# Editing a nanobody against a putative pre-16S rRNA nuclease

An aspartate on one helix of the target, flanked by a β-strand and a loop histidine, marked the site examined here. The target was a putative pre-16S rRNA nuclease from Actinomycetota, possibly one domain of it, and the binder was a 113-residue nanobody. All structures and outcomes came from computation, not experiment.

Target sequence: MTRALGVDLGSKRIGLAVSDRSGTIASPLSVLARSKSRRHDLAEIARIARDEEAEVIVVGLPLSMNGEHGAAAKAAVKEADRLATVVDVPVEMHDERLTTVTADRSMIEADMRAPERRKVVDKVAAAIMLQAWLDSRRARGAS

Starting nanobody sequence: QVQLVESGGGLVQPGRSLRLSCAASGYISSDAPMAWYRQAPGKQRELVASISSSKVTFYADSVKGRFTISRDNGKNTVYLQMNSLKPEDTAVYYCNVDYGNYWGQGTQVTVSS

A model of the two together, with the target as the first chain:
């Protein structure tokens, strides 16, 4: 059973999601506004991971649509690498190419207004990414 | 110059396991990620798994839960433990360092009933 914290490293905001203790269902948790200090932002993620009793942290990997590591993906790997030095649990990345598009489409279908949509998009994107990670692990282990 | 030497490939039955190793000789940046790619006949090379210097991992959905990547930074060696192998895992597996800057020659993995 795996309680996981999902992290979507945005340029202005960091979206957070958490799984249930069985590692079955991911839910949006919160959004962190980026500060001027990366060290502070990573410390906040580490504190939340500890408070939620996460056993693994899953960070979105924004690969280019052709699957290559572009500048955003390389920056995300570097930031996840720094996060791994301040937490006591494994850090894993998951392909996030479709999560933002899915969240935007869902919000358009729900007819949400732009300011609240942006806050919801960040943490819903984290939850969709985390859910995909959870599902991928169970499908491999169940088969 | 950097040279990558893969080992551990072979022919196995479905459901069995293999462990790939790749040792890098020469200088590699201390923060270079290491990775495994694979290429099946007639298909494009795809990323299978990667691991950063602080051991942040990534797995393709097709192998998640079955494959485990690890590295020994002291030996500049990356490993891929492949469990519950399926015929679809049949490919040449390539070691990669630093986002495609260095490639090994590849090792064949064949999963056949």
């Amino acid at each position: 059973m795996t309680r996981a914290l999902g992290v979507d490293l945005g340029s202005k905001r960091i979206g957070l999601a958490v799984s249930d203790r069985s590692g079955t269902i991911a839910s949006p948790l919160s959004v962190l506004a980026r500060s001027k200090s990366r060290r502070h932002d990573l410390a906040e993620i580490a504190r939340i991971a500890r408070d939620e009793e996460a056993e693994v942290i899953v960070v979105g990997l924004p690969l280019s649509m052709n699957g290559e590591h572009g500048a955003a993906a390389k920056a995300a790997v570097k930031e996840a690498d720094r996060l791994a030095t301040v937490v006591d649990v494994p850090v894993e990345m998951h392909d996030e190419r479709l999560t933002t598009v899915t969240a935007d489409r869902s919000m358009i279908e729900a007819d949400m207004r732009a300011p609240e949509r942006r806050k919801v998009v960040d943490k819903v994107a984290a939850a969709i990414m985390l859910q995909a990670w959870l599902d991928s692990r169970r499908a491999r282990g169940a088969s | 110059q950097v040279q990558l030497v893969e080992s551990g490939g072979g022919l196995v039955q479905p459901g069995r396991s293999l462990r790939l190793s790749c040792a890098a000789s020469g200088y590699i940046s201390s923060d270079a990620p290491m990775a495994w790619y694979r290429q099946a006949p007639g298909k494009q090379r795809e990323l299978v798994a990667s691991i950063s210097s602080s051991k942040v991992t990534f797995y393709a959905d097709s192998v998640k839960g079955r494959f485990t990547i690890s590295r020994d930074n002291g030996k500049n060696t990356v490993y891929l433990q492949m469990n519950s192998l399926k015929p679809e895992d049949t490919a040449v597996y390539y070691c990669n360092v630093d986002y495609g800057n260095y490639w090994g020659q590849g090792t064949q993995v064949t999963v056949s009933s």

Residues were numbered sequentially along each chain, not by an antibody scheme. At the start, the nanobody's Ser52, Ser53 and Ser54, in the second complementarity-determining region (CDR2), all hydrogen-bonded to that aspartate, target Asp81. Binder Val56, Thr57 and Phe58 ran along the target strand from Val91 to Asp95, while Tyr99 in CDR3 lay against target His69 and Lys74. Each round edited the best design so far, called the parent sequence, and was compared with it.

## Proline 33 to leucine and threonine 57 to serine

Checked in silico, proline 33 to leucine with threonine 57 to serine looked like an upgrade. In CDR1, Pro33 had made no lasting contact, whereas Leu33 reached target His69. In CDR2, Ser57 kept the backbone hydrogen bond to target Met93 but lost the one to Val91. Framework Lys64 also gained a backbone hydrogen bond with target Arg140. The new packing was a plausible benefit, but the edits were not separated. Both entered the parent sequence.

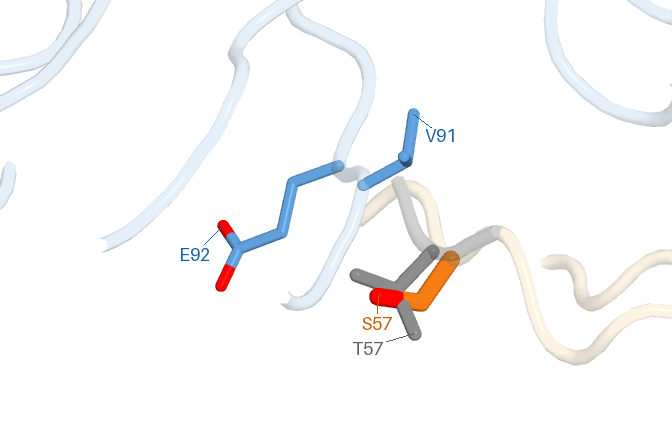
Threonine 57 to serine near target Val91 and Glu92, with the old side chain gray, the new one orange and target residues blue. Each close-up shows one of several predicted models, with close polar atoms joined by dashes; a bond that most other predictions lack is treated as absent in the text.

## Serine 54 to asparagine

The model indicated that serine 54 to asparagine strengthened the interface. Asn54 retained the serine's packing and both hydrogen bonds with target Asp81, and added packing against Thr85. Binder Lys64 also settled against target Arg140. The longer amide probably covered more of the helix while still donating to the carboxylate. The edit was carried forward.

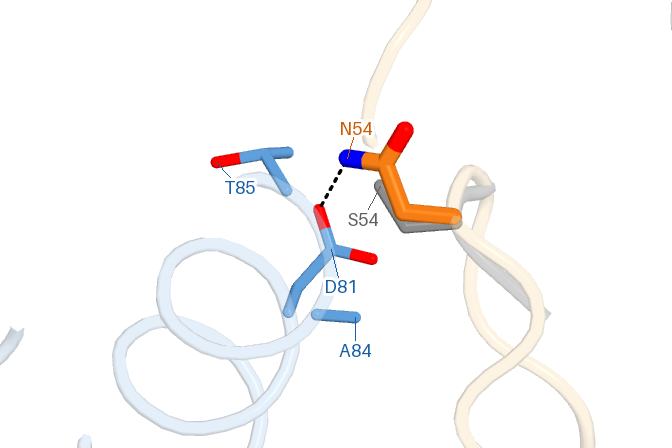
Serine 54 to asparagine beside target Asp81, Ala84 and Thr85.

## Valine 56 to alanine

The valine 56 to alanine variant showed essentially unchanged predicted binding. Val56 had touched target Ala80, Val91, Glu92 and Met93, and alanine reached only the first two. Binder Ser53 gained a backbone hydrogen bond to target Asp81, which may have offset the loss. The parent sequence kept valine.

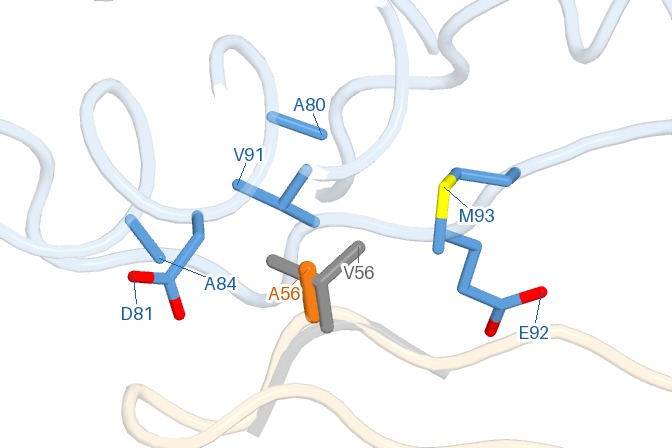
Valine 56 to alanine among target Ala80, Val91, Glu92 and Met93.

## Phenylalanine 58 to tyrosine

In silico, the affinity of the phenylalanine 58 to tyrosine variant was on par with that of the parent sequence. The ring still rested on target Leu61, Met93 and Asp95 but no longer on His94, and binder Val56 lost contact with target Glu92. The hydroxyl found no hydrogen-bond partner on the target, suggesting that the shared ring did the work. Phenylalanine stayed.

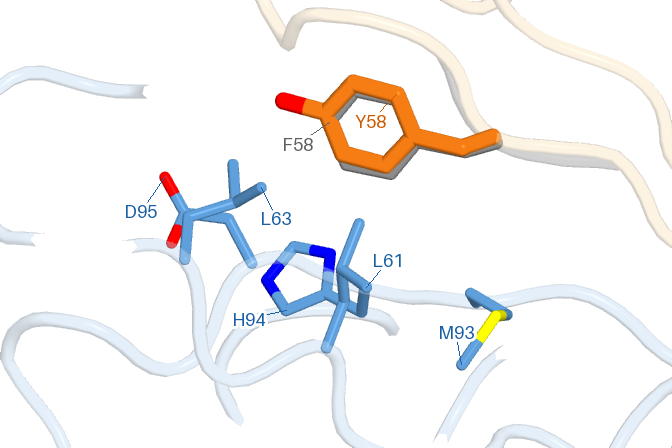
Phenylalanine 58 to tyrosine near target Leu61, Met93, His94 and Asp95.

## Serine 53 to leucine

Serine 53 to leucine appeared to improve binding in the model. The serine's hydrogen bond to target Asp81 gave way to one involving the backbone. Leucine made no new packing contact, so the contacts did not fully explain the gain; it may have favored a loop shape that presented the backbone to the carboxylate. Leu53 joined the parent sequence.

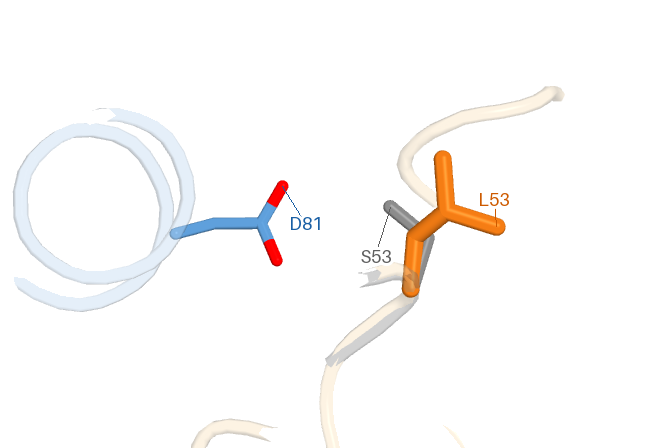
Serine 53 to leucine beside target Asp81.

## Leucine 33 to alanine

Leucine 33 to alanine was examined next, and predicted binding was greatly diminished by it. Leu33 had leaned on target His69, whereas Ala33 had no persistent partner. A methyl group was presumably too short to reach the imidazole ring, which pointed to the value of leucine's nonpolar bulk. Leucine was retained.

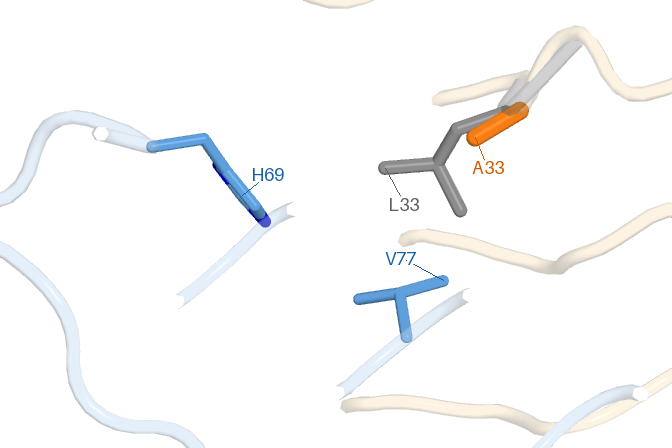
Leucine 33 to alanine near target His69 and Val77.

## Leucine 53 to phenylalanine and asparagine 54 to aspartate

Checked computationally, leucine 53 to phenylalanine with asparagine 54 to aspartate looked like a severe downgrade. Both original residues had hydrogen-bonded to target Asp81, but the variant could not be placed reliably on the target. Asp54 would have set one negative charge beside another, a likely source of repulsion, although this round could not apportion the loss. Neither edit was kept.

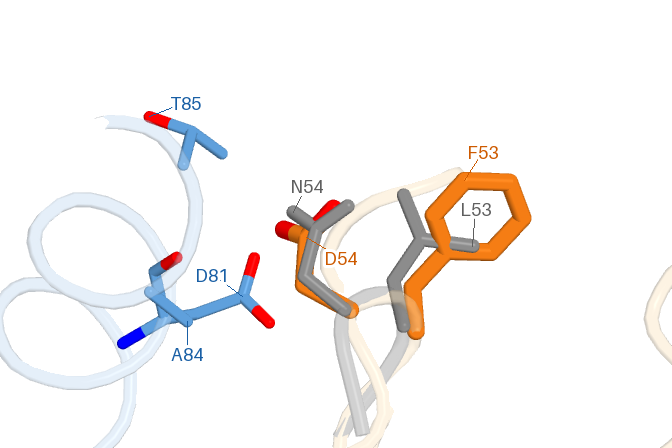
Asparagine 54 to aspartate and leucine 53 to phenylalanine, laid onto the earlier pose near target Asp81, Ala84 and Thr85.

## Serine 52 to methionine

According to the model, serine 52 to methionine greatly weakened the interface. Ser52 had sat against target Asp81 and hydrogen-bonded to it; with methionine, no dependable arrangement of the complex emerged. The longer side chain lacked a hydroxyl and probably did not fit so close to the helix. Serine remained.

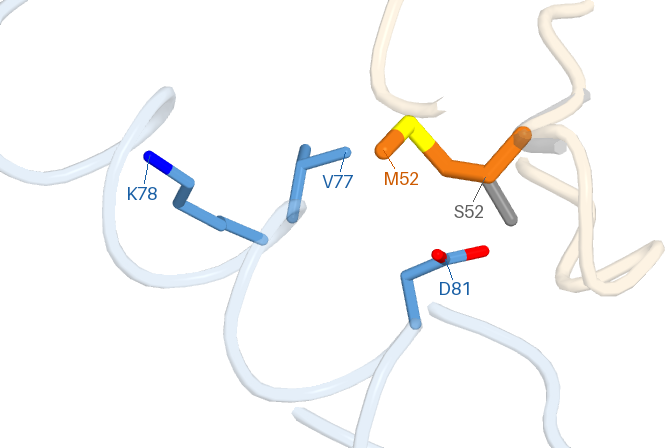
Serine 52 to methionine, laid onto the earlier pose near target Val77, Lys78 and Asp81.

## Aspartate 31 to threonine and tyrosine 99 to methionine

The variant combining aspartate 31 to threonine with tyrosine 99 to methionine showed much poorer predicted binding. In the parent sequence, Asp31 of CDR1 formed a salt bridge with target Lys78, while Thr31 held no contact. Met99 kept the tyrosine's contacts with target His69 and Lys74 and added Val77. A flexible chain may have been a poor substitute for a flat ring, but the two effects were confounded. Both edits were discarded.

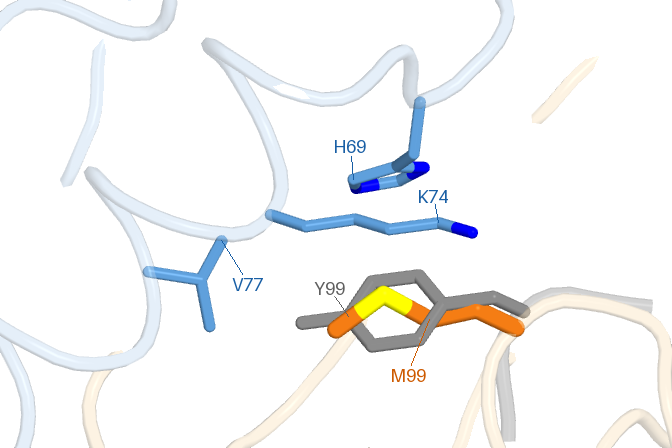
Tyrosine 99 to methionine near target His69, Lys74 and Val77.

## Serine 57 to valine and tyrosine 99 to leucine

In silico, affinity declined steeply from the parent sequence with serine 57 to valine and tyrosine 99 to leucine. Val57 preserved the backbone bond to target Met93 and added packing on Glu92. Leu99 lost target His69 and only grazed Lys74. This second loss without Tyr99 suggested that its ring mattered, though neither round changed it alone. The parent sequence stood.

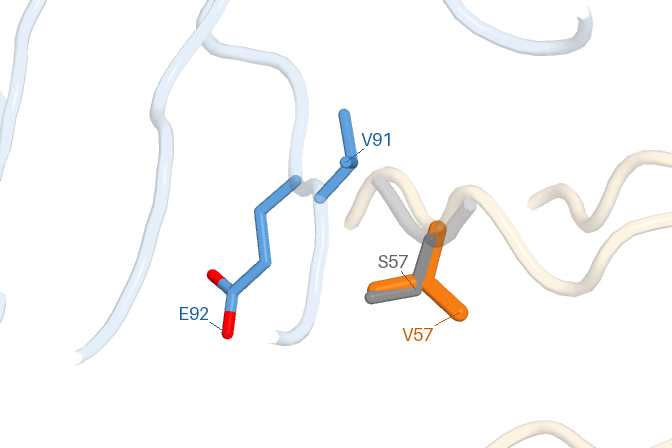
Serine 57 to valine beside target Val91 and Glu92.

## Leucine 53 to phenylalanine and asparagine 54 to tyrosine

Leucine 53 to phenylalanine with asparagine 54 to tyrosine appeared to have little effect on predicted binding. Phe53 lost the backbone bond and scarcely met target Asp81. Tyr54 gave up the side-chain hydrogen bond but kept the backbone one, along with packing on target Asp81 and Thr85. Since Phe53 was tolerated here, Asp54 became the likelier cause of the earlier pair's loss. Neither edit was adopted.

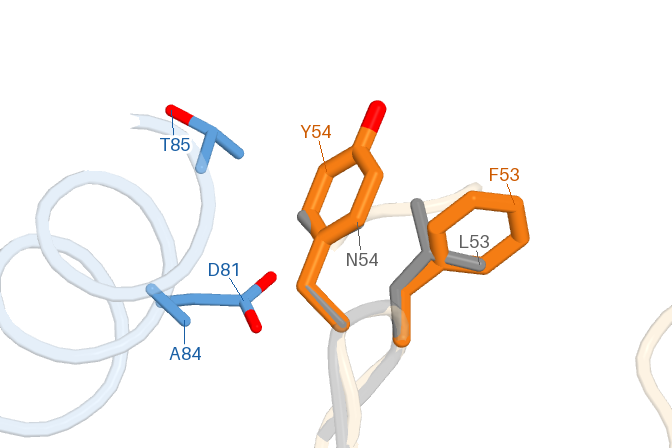
Asparagine 54 to tyrosine and leucine 53 to phenylalanine near target Asp81, Ala84 and Thr85.

## Serine 52 to arginine

When serine 52 to arginine was examined, modelled binding was sharply diminished. The serine's close hydrogen bond with target Asp81 gave way to a complex too uncertain to interpret. Arginine can pair with a carboxylate, but here it was probably too large, and it would also have approached target Lys78 and Arg82. The edit was dropped.

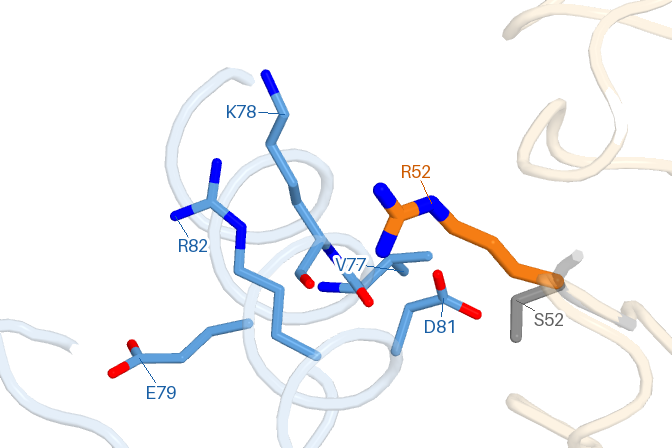
Serine 52 to arginine, laid onto the earlier pose near target Lys78, Asp81 and Arg82.

## Aspartate 31 to asparagine

Checked in silico, aspartate 31 to asparagine looked like an even trade. The neutral amide lost the salt bridge and only brushed target Lys78. The ion pair apparently contributed little, as is common when water competes for surface charges. The parent sequence kept Asp31.

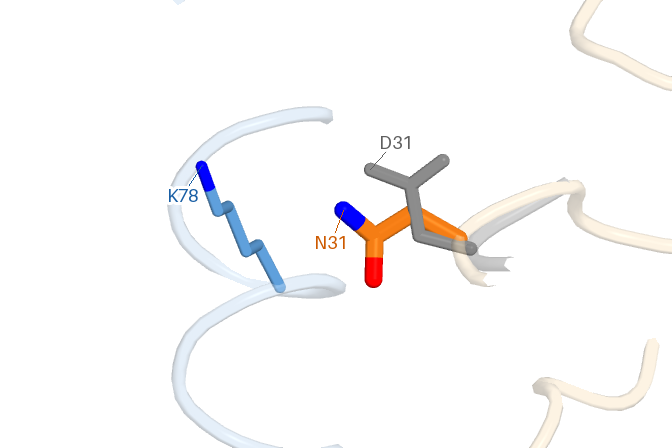
Aspartate 31 to asparagine beside target Lys78.

## Serine 52 to histidine

The model indicated that serine 52 to histidine severely weakened the interface. Where serine had nestled against target Asp81, histidine left the binder without a trustworthy placement. Three larger residues of differing chemistry had now behaved alike, so limited space was the simplest inference. Ser52 was kept.

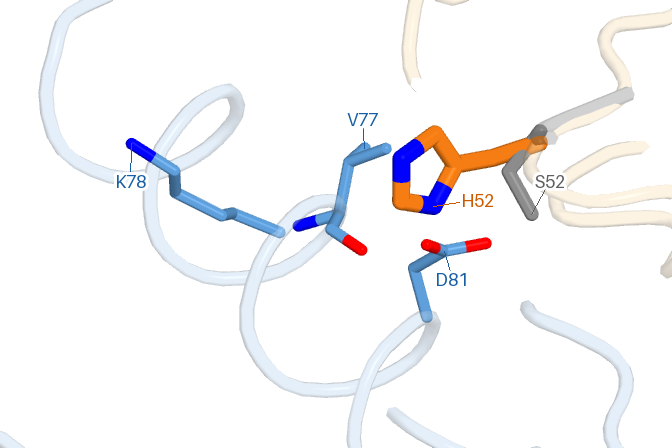
Serine 52 to histidine, laid onto the earlier pose near target Val77, Lys78 and Asp81.

## Leucine 53 to alanine and asparagine 54 to isoleucine

The variant with leucine 53 to alanine and asparagine 54 to isoleucine showed far poorer predicted binding. Ala53 no longer engaged the target, and Ile54 merely packed on target Asp81, losing both hydrogen bonds and the Thr85 contact. Binder Ser52 also stopped packing on Asp81. New contacts from binder Leu47 and Phe58 to target Leu63 did not compensate. The pair had probably loosened the loop's hold on the carboxylate, and it was rejected.

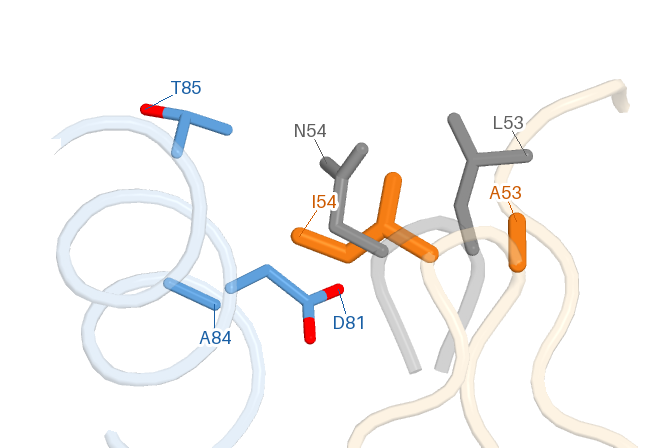
Asparagine 54 to isoleucine and leucine 53 to alanine near target Asp81, Ala84 and Thr85.

## Valine 56 to proline

In silico, the affinity of the valine 56 to proline variant fell far below that of the parent sequence. Val56 had bridged target Ala80 and the strand from Val91 to Met93, but proline yielded no convincing complex. Because alanine had been tolerated, the likely problem was the backbone: proline restricts its angles and lacks an amide hydrogen, which could have disturbed the adjacent strand pairing. Valine stayed.

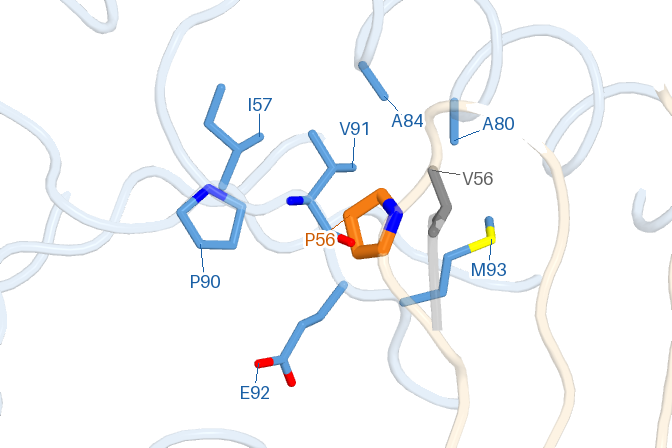
Valine 56 to proline, laid onto the earlier pose near target Ala80, Val91, Glu92 and Met93.

## Aspartate 31 to leucine

Aspartate 31 to leucine appeared to leave modelled binding about the same. The salt bridge to target Lys78 vanished, and leucine formed nothing lasting in its place. This second tolerated replacement suggested that Met99, more than Thr31, lay behind the earlier loss. The edit was not carried forward.

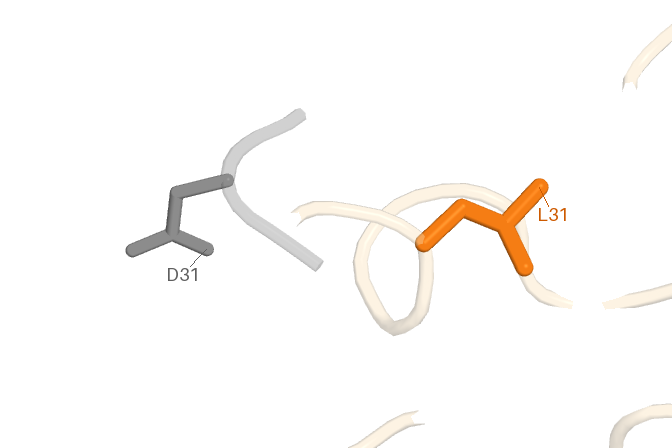
Aspartate 31 to leucine, with the old binder laid onto the new pose and no target residue close enough to be drawn.

## Lysine 55 to tyrosine

Lysine 55 to tyrosine was examined, and predicted binding was largely unaffected by it. Both residues only skirted target Asp81 and Val91. This CDR2 side chain probably faced mostly away from the target, leaving its charge and shape of little consequence. Lysine was retained.

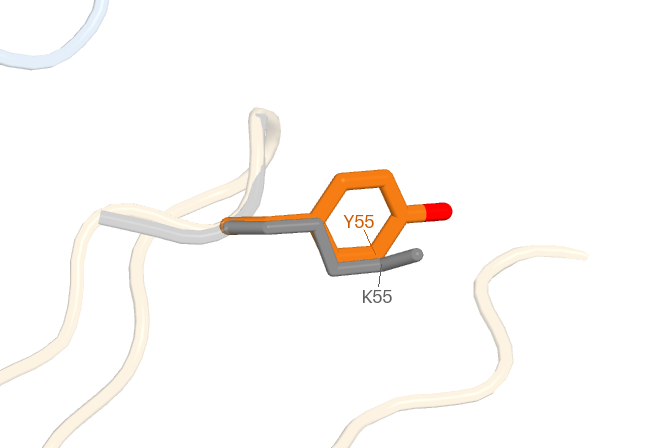
Lysine 55 to tyrosine, with no target residue close enough to be drawn.

## The final design

The best design carried four edits: proline 33 to leucine, serine 53 to leucine, serine 54 to asparagine and threonine 57 to serine. Its predicted binding was far better than that of the start, and its interface was modelled with confidence.

Final nanobody sequence: QVQLVESGGGLVQPGRSLRLSCAASGYISSDALMAWYRQAPGKQRELVASISLNKVSFYADSVKGRFTISRDNGKNTVYLQMNSLKPEDTAVYYCNVDYGNYWGQGTQVTVSS

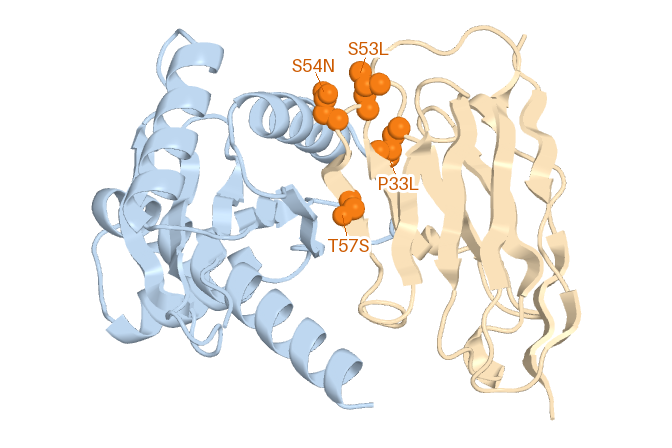
The whole final complex, with the target pale blue, the binder pale orange and side chains that differ from the start as orange spheres.

## What the predictions favored at this site

The predictions favored a CDR2 loop fitted closely around target Asp81. Binder position 52 called for a small hydrogen-bonding residue, serine. Leucine was preferred to serine at 53, and asparagine to serine at 54, where it bonded to Asp81 and reached Thr85. Every tolerated variant at 54 kept its backbone bond to Asp81.

Along the target strand, the models favored a small nonpolar residue at binder position 56, backbone pairing between 57 and target Met93, and an aromatic ring at 58 over target Leu61 and Met93. Around target His69, they favored leucine at 33 and, on less direct evidence, tyrosine at 99. Positions 31 and 55 tolerated very different side chains.

The clearest predicted liabilities were bulk at 52, proline at 56 and alanine at 33. Paired edits also argued against a negative charge at 54, the combination of Ala53 with Ile54, and aliphatic replacements for Tyr99.